# Reading a nanobody interface, substitution by substitution

The target was an N-acetyltransferase domain-containing protein. Its site centered on a glutamate-rich helix, with neighboring loops and a second helical segment at the edges.

Target sequence: MKLLKPTNEYNEQIMEYREVFLHTDEQPHGSSSLQNFASLDKWFAKVSIQEVGENLPSNRVPSSQFLSIEKGELIGFVNIRHRLNPELLLESGHIGYSVHPNKRRLGYATKQLKLALSEAQKLGLKKVLITCDKANIGSAKTIQKAGGVLENEVVSSNSGEIVQRYWVEI

Starting nanobody: QVQLAESGGGLVQPGGSLRLSCSASGGTGKIFVMGWYRQAPGKQRELVASIVMSSSQYTNYADSVKGRFTISRDNVEKRVYLEMNNLKPEDTAVYYCNARTLYAEYWGQGTQVTVSS

Backbone model:
Amino acid sequence: MKLLKPTNEYNEQIMEYREVFLHTDEQPHGSSSLQNFASLDKWFAKVSIQEVGENLPSNRVPSSQFLSIEKGELIGFVNIRHRLNPELLLESGHIGYSVHPNKRRLGYATKQLKLALSEAQKLGLKKVLITCDKANIGSAKTIQKAGGVLENEVVSSNSGEIVQRYWVEI
Amino acid sequence: QVQLAESGGGLVQPGGSLRLSCSASGGTGKIFVMGWYRQAPGKQRELVASIVMSSSQYTNYADSVKGRFTISRDNVEKRVYLEMNNLKPEDTAVYYCNARTLYAEYWGQGTQVTVSS
């Protein structure tokens, strides 16, 4: 498995990923809100702007967008925020990620998150905040397998769900 | 560029069943999603059911048809079906086939479904 910056080579698989999530009750976390873009050109533009970090709204931080690729197949998305603002520190954290629903339970989520921690280390992060809904047992196990230590739980102001906040030392 | 041909509409009594078919032809690029929308007189066009055409079988249904309607596809051909069971008068509408590619959305001409005693 490799984490790659987004390229047009994967456009068909990126669109398929978007459409699969639109046919579920799930959000494609770690995708820079791919579900909100009918045009991949606009999505690529957003991803580029987020990486550079210039002229961002005051409530936004720079982030790096990755595709998780296994043998030419798009497995998932990873987004790494370069720093935390107060909202991210509270409940969203540094790393958002998702795996294609048809490619789950194959160990990819853990591999993907470990590679994401390596990318976070290259960005100069020493501690990484990763969060999940308490009800999402699979995500909690994935974070723990990657070395996450539970700090606390908060109630999300956005969803009302209980959110577990994990720190990983890197 | 993509042309959609619908069939299977008609008049049926309440509690009856109909099967709609839609085939896609022409155009360039891969079709990722096909589905059915409907529009009753004086109402907005609404999603009825959709299905991902590529490497998955994910389906989406409007709440009003869930458990009564089934969308399916022919994996070899660019074709989808809507099996409509236990039809109600409120299902009366023009049903439109829809297809989405990477860059464009396409619509059929529509087929009338009328549920009346």
């Amino acid at each position: 498995m490799k984490l790659l910056k987004p390229t047009n080579e994967y456009n068909e698989q990126i669109m398929e990923y978007r459409e699969v999530f639109l046919h579920t009750d799930e959000q494609p976390h770690g995708s820079s809100s791919l579900q909100n873009f009918a045009s991949l050109d606009k999505w690529f533009a957003k991803v580029s702007i987020q990486e550079v970090g210039e002229n961002l709204p005051s409530n936004r931080v720079p982030s790096s967008q990755f595709l998780s690729i296994e043998k030419g197949e798009l497995i998932g998305f990873v987004n790494i925020r370069h720093r935390l603002n107060p909202e991210l520190l509270l409940e969203s954290g540094h790393i958002g990620y998702s795996v294609h629903p048809n490619k789950r339970r194959l160990g990819y989520a853990t591999k993907q998150l470990k590679l994401a921690l390596s990318e976070a280390q290259k960005l100069g992060l020493k501690k990484v905040l990763i969060t999940c809904d308490k009800a999402n047992i699979g995500s909690a196990k994935t974070i723990q397998k990657a070395g996450g230590v539970l700090e606390n739980e908060v109630v999300s102001s956005n969803s009302g769900e209980i959110v577990q906040r994990y720190w990983v030392e890197i | 560029q993509v042309q959609l041909a619908e069939s299977g509409g008609g008049l049926v009594q309440p509690g009856g069943s109909l099967r709609l078919s839609c085939s896609a032809s022409g155009g360039t690029g891969k079709i990722f999603v096909m589905g059915w929308y409907r529009q009753a007189p004086g109402k907005q066009r609404e999603l009825v059911a959709s299905i991902v055409m590529s490497s998955s079988q994910y389906t989406n249904y409007a709440d009003s048809v869930k458990g009564r309607f089934t969308i399916s596809r022919d994996n070899v051909e660019k074709r989808v079906y809507l099996e409509m069971n236990n039809l109600k008068p409120e299902d009366t509408a023009v049903y439109y086939c829809n297809a989405r590619t990477l860059y464009a959305e396409y619509w059929g001409q529509g087929t009338q479904v009328t549920v009346s005693s």

Residues are numbered sequentially along each chain, without an antibody numbering scheme. The target's main helix presented acidic Glu12, Glu16 and Glu19 alongside Met15, Val20 and His23, and all three of the binder's complementarity-determining regions (CDRs) touched it. Every structure and outcome here came from computer prediction, and none was measured. Each mutant was built from and compared with the current lead, initially the starting nanobody.

## 1. V33A

V33A, in CDR1, ranked better and became the current lead. Valine had touched the target's Glu19 and His23, whereas alanine reached only Glu19. Losing a contact does not explain the gain, though a smaller side chain may have let the loop settle more comfortably.

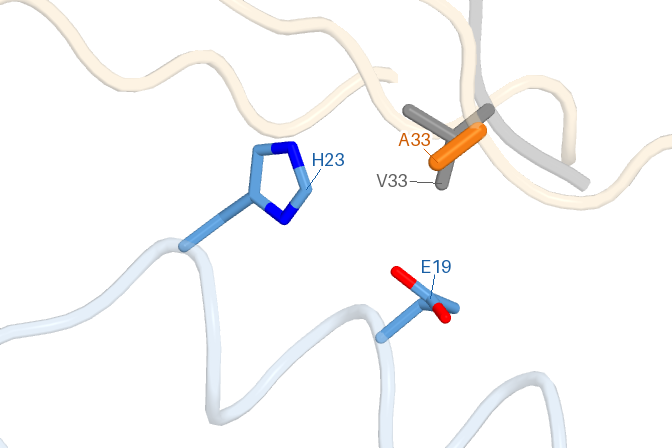
V33A is shown with the old side chain in gray, the new one in orange, and target Glu19 and His23 in blue. In every panel, a dashed line is a polar contact in that particular model; the discussion ignores those that don't recur across predictions.

## 2. F32I

The CDR1 substitution F32I was predicted to bind far more tightly and was kept. Isoleucine lay against the same target residues as phenylalanine: Glu12, Met15 and Glu16. Around it, binder Lys30 and Leu47 gained packing against target Glu12 and His23, respectively, while binder Val52 traded Val20 and His23 for Glu16. The more compact hydrophobic side chain probably seated the binder differently on the helix.

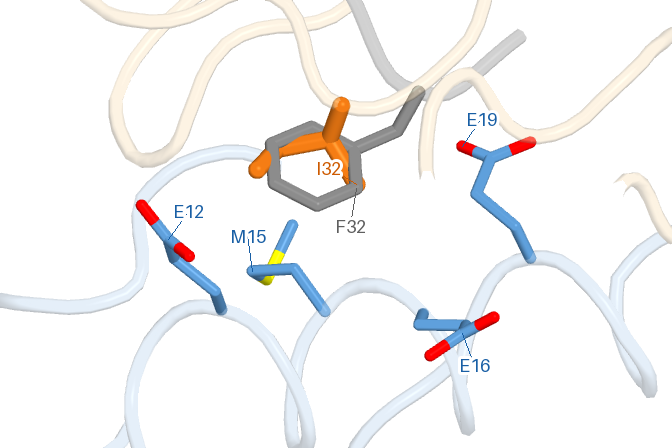
F32I is shown with target Glu12, Met15, Glu16 and Glu19.

## 3. R100V

R100V, in CDR3, ranked far worse. Arginine had hydrogen-bonded to the backbone of target Ala38, despite lying near the similarly charged Arg18. Valine touched target Glu19, and binder Glu105 gained a salt bridge to Arg18. Relieving the repulsion apparently could not repay the loss of a long, positive side chain beside an acidic helix.

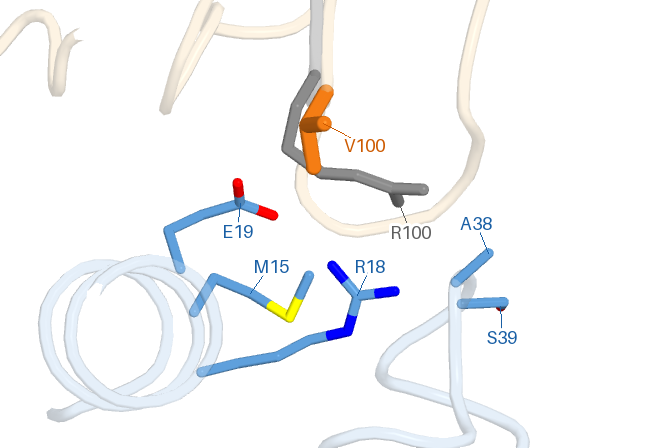
R100V is shown with target Arg18, Glu19 and Ala38.

## 4. S50G, Y58M and L102I

Combining S50G and Y58M in CDR2 with L102I in CDR3 gave far weaker predicted binding. Glycine lost serine's glancing contact with target His23, while methionine retained tyrosine's target partners, Val20 and Asn102. Isoleucine still touched target Asn11 but lost Met15 and a backbone-to-backbone hydrogen bond with Leu40. The damage could not be assigned to any one substitution.

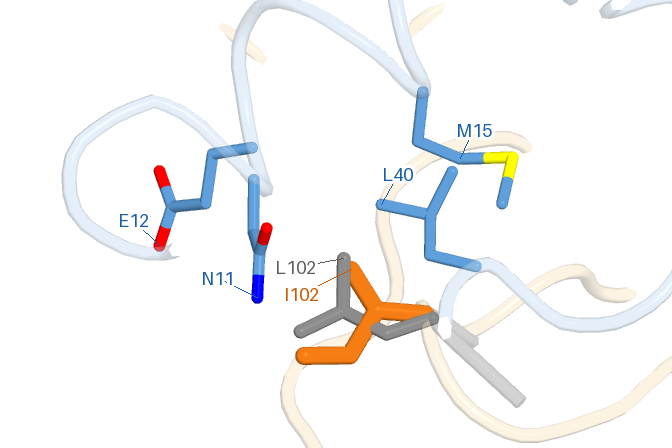
L102I is shown with target Asn11, Met15 and Leu40.

## 5. S54H

With S54H in CDR2, the nanobody ranked worse. Serine had hydrogen-bonded to target Glu16, and histidine found no lasting partner. A small hydroxyl probably met that carboxylate at a distance the bulkier ring could not match.

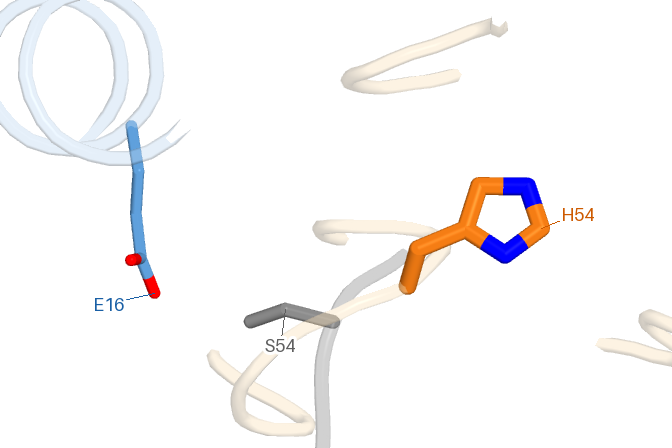
S54H is shown with target Glu16.

## 6. L102F

L102F was predicted to bind far more weakly. In CDR3, leucine had rested against target Asn11 and Met15, its backbone hydrogen-bonded to that of Leu40. The mutant could not be placed reliably on the target, so a poor fit for the ring was only a guess.

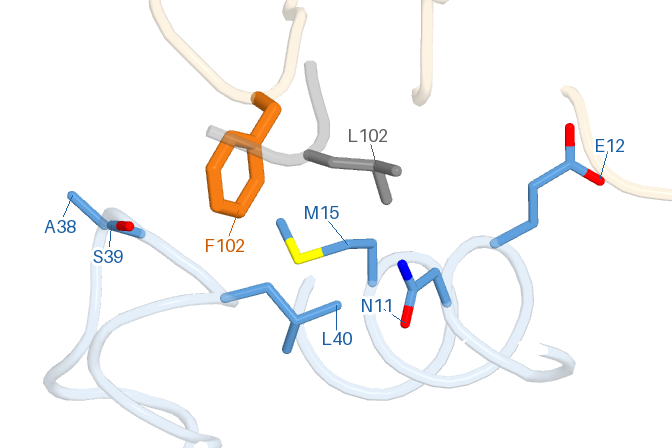
L102F is shown with target Asn11, Met15 and Leu40.

## 7. Y58E, R100M and Y103H

The mutant carrying Y58E in CDR2 with R100M and Y103H in CDR3 ranked far worse. In the current lead, Tyr58 touched target Val20 and Asn102, Arg100 bonded to the target's Ala38 backbone, and Tyr103 lay against target Asp41. No trustworthy arrangement emerged for the mutant. Its more negative charge may have suited the acidic site poorly, but the individual effects were inseparable.

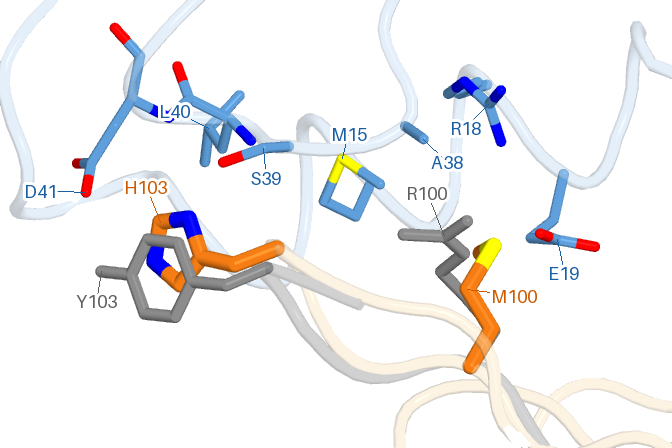
R100M and Y103H are overlaid on the earlier design's pose, with target Arg18, Glu19, Ala38 and Asp41.

## 8. I51L, T101I and Y103D

The mutant carrying I51L in CDR2 with T101I and Y103D in CDR3 ranked better, and all three were carried forward. Leu51 newly grazed target His23, while Ile101 lost threonine's faint contact with target Met15. Where Tyr103 had leaned on target Asp41, aspartate touched Ser39 and hydrogen-bonded to the Leu40 backbone.

A carboxylate is a good partner for a backbone amide, which may have helped. However, the whole binder also shifted, with its Ile32 exchanging target Glu12 for Glu19, so no substitution earned sole credit.

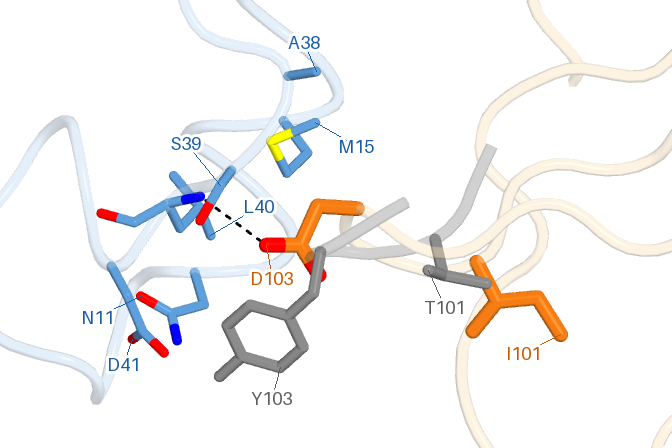
Y103D and T101I are shown with target Met15, Ser39, Leu40 and Asp41.

## 9. D103E

D103E left predicted binding essentially unchanged, and the current lead kept aspartate. Glutamate preserved the contact with target Ser39 and the Leu40 backbone bond, adding packing against Met15 and Leu40, while binder Arg100 lost packing against Glu19. Either acid seemed able to serve this CDR3 position.

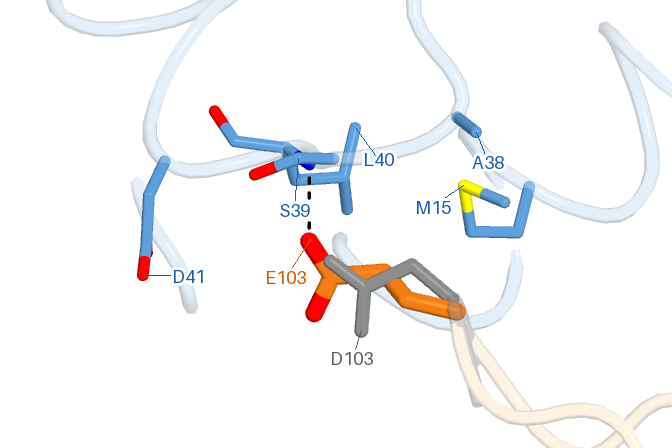
D103E is shown with target Met15, Ser39 and Leu40.

## 10. Q57G

Weaker binding was predicted for Q57G in CDR2. Glutamine had only brushed target Asn102, and glycine made no stable contact. Hydrogen bonds from binder Ser55 to target Asn102 and from the binder's Lys30 backbone to target Glu12 also disappeared. Glycine's flexibility may have loosened the loop.

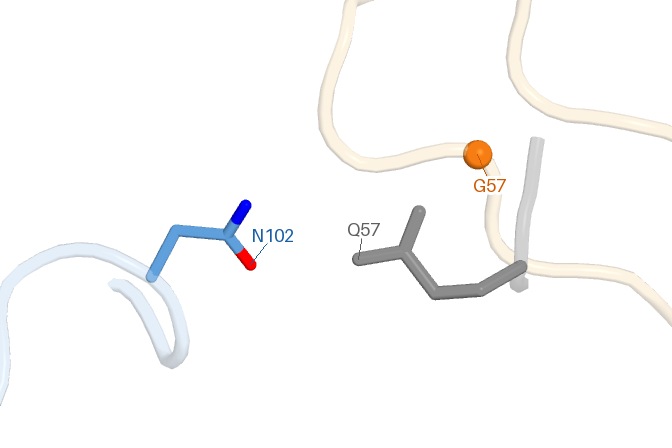
Q57G is shown with target Asn102.

## 11. Y58I

Y58I ranked worse. From CDR2, tyrosine had spanned target Val20, His23, Thr24 and Asn102, hydrogen-bonding to the last. Isoleucine retained only packing against Val20 and Asn102, and binder Ser50 lost its hydrogen bond to His23. Hydrophobicity alone seemed a poor replacement for a broad ring with a polar tip.

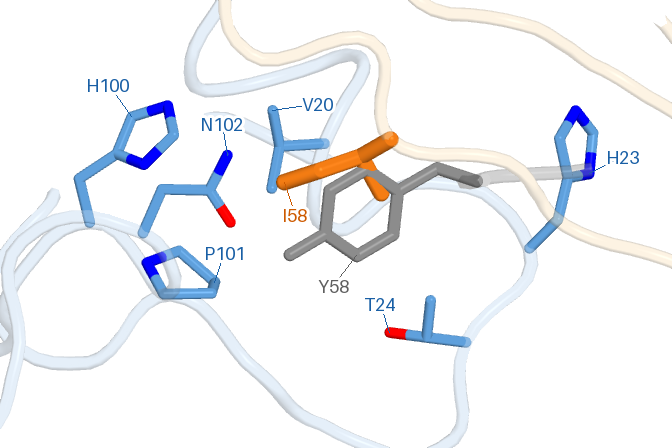
Y58I is shown with target Val20, His23, Thr24 and Asn102.

## 12. R100Y

R100Y was predicted to bind far more weakly. In the current lead, this CDR3 arginine formed a salt bridge with target Glu19. Tyrosine lay against Met15 and Glu19 and bonded to the Ala38 backbone, but offered no charge. As with valine, the result suggested that neutral contacts could not replace arginine here.

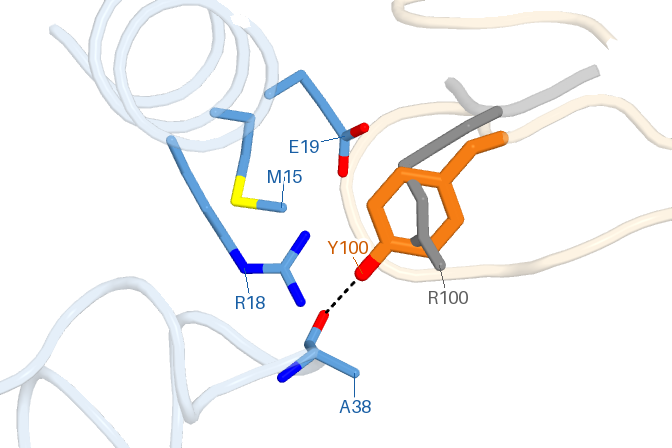
R100Y is shown with target Met15, Arg18, Glu19 and Ala38.

## 13. K30Y, I32H and V52N

Together, K30Y and I32H in CDR1 and V52N in CDR2 ranked far worse. The binder's Lys30 backbone had bonded to target Glu12, while its Ile32 and Val52 covered the helix from Met15 to His23. The mutant's placement was too uncertain to interpret. Making two hydrophobic contact residues polar was a plausible cause, though none of the substitutions was tested alone.

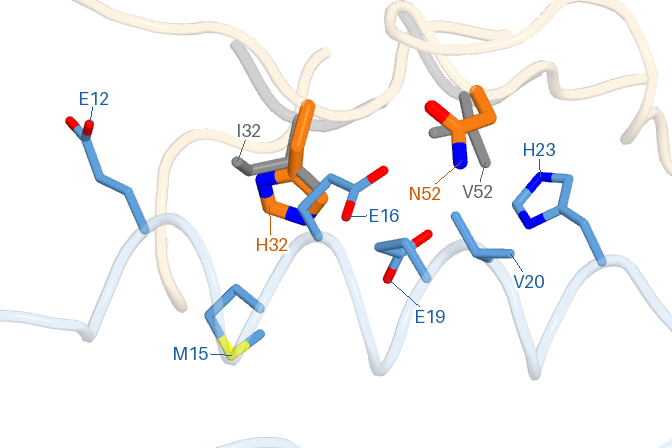
I32H and V52N are overlaid on the earlier design's pose, with target Met15, Glu16, Glu19, Val20 and His23.

## 14. Q57I

Tighter binding was predicted for Q57I, which joined the current lead. Isoleucine gave up glutamine's marginal contact with target Asn102, and binder Ser55 lost its hydrogen bond there. The contacts did not explain the gain. Since glycine had lost the same bond, the difference may have lain in CDR2's shape, which a β-branched residue would restrain.

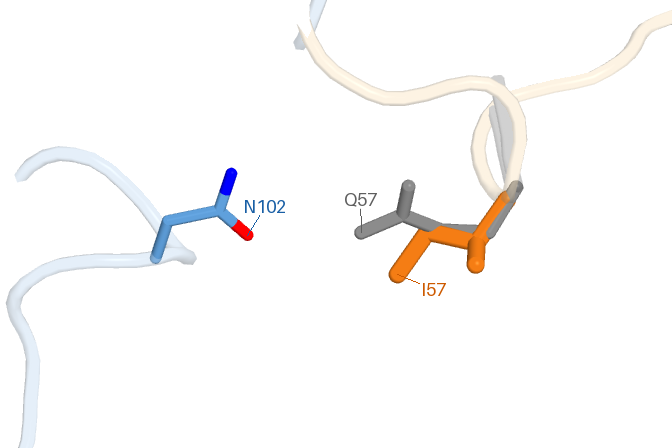
Q57I is shown with target Asn102.

## 15. L102F

Made again in the current lead, L102F ranked worse. Leucine had now been touching target Asn11 and Glu12, whereas phenylalanine reached Asn11, Met15 and Leu40. Meanwhile, binder Lys30, Ile32 and Asp103 lost contacts with target Glu12, Glu16 and Ser39, respectively. Accommodating the ring apparently disturbed the surrounding interface.

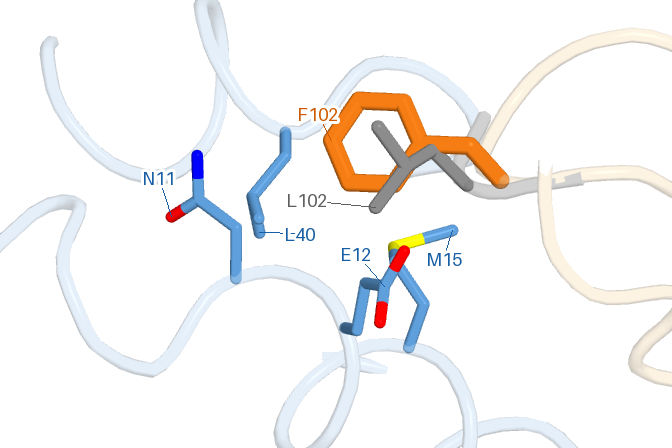
L102F is shown with target Asn11, Glu12, Met15 and Leu40.

## 16. Y58V

Y58V ranked far worse. Valine maintained none of tyrosine's contacts with target Val20, His23, Thr24 and Asn102, and the binder's framework residue Asn60 lost its bond to the target's Leu22 backbone. Shorter even than isoleucine, valine probably could not reach across this patch.

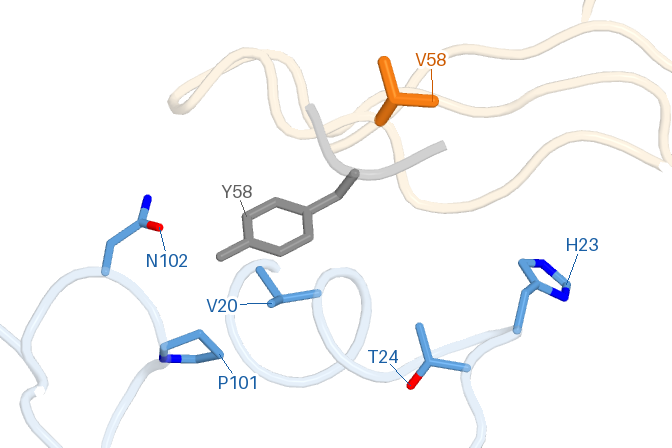
Y58V is shown with target Val20, His23, Thr24 and Asn102.

## What this target wants from a binder

The best design was mutant 14, carrying F32I, V33A, I51L, Q57I, T101I and Y103D. It ranked far better than the start and had a confidently predicted interface.

Final sequence: QVQLAESGGGLVQPGGSLRLSCSASGGTGKIIAMGWYRQAPGKQRELVASLVMSSSIYTNYADSVKGRFTISRDNVEKRVYLEMNNLKPEDTAVYYCNARILDAEYWGQGTQVTVSS

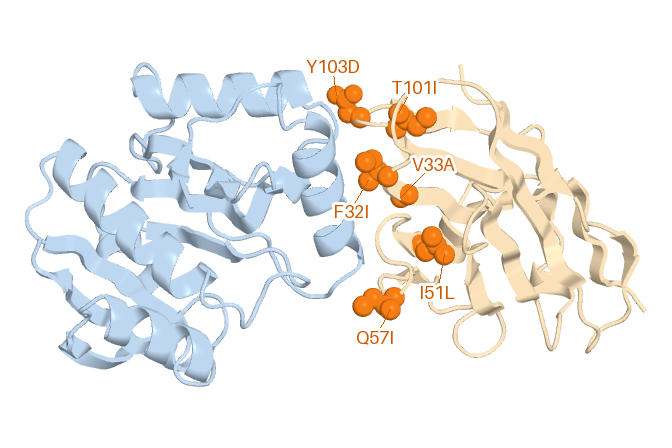
The final complex is shown with the target in pale blue, the binder in pale orange, and side chains differing from the start as orange spheres.

Along the target's main helix, the predictions favored compact hydrophobic binder residues: Ile32, Ala33 and, less certainly, Val52. Around them, they favored a small hydrogen-bond donor at binder position 54 for target Glu16, arginine at 100 for Glu19, and tyrosine at 58 for the patch between Val20 and Asn102. In CDR3, leucine was preferred at 102, and either acid at 103 engaged the target's Leu40 backbone. Isoleucine helped at binder position 57 without steady target contact.

The predictions disfavored phenylalanine at binder positions 32 and 102, histidine at 54, glycine at 57, smaller aliphatic residues at 58, and neutral replacements for Arg100.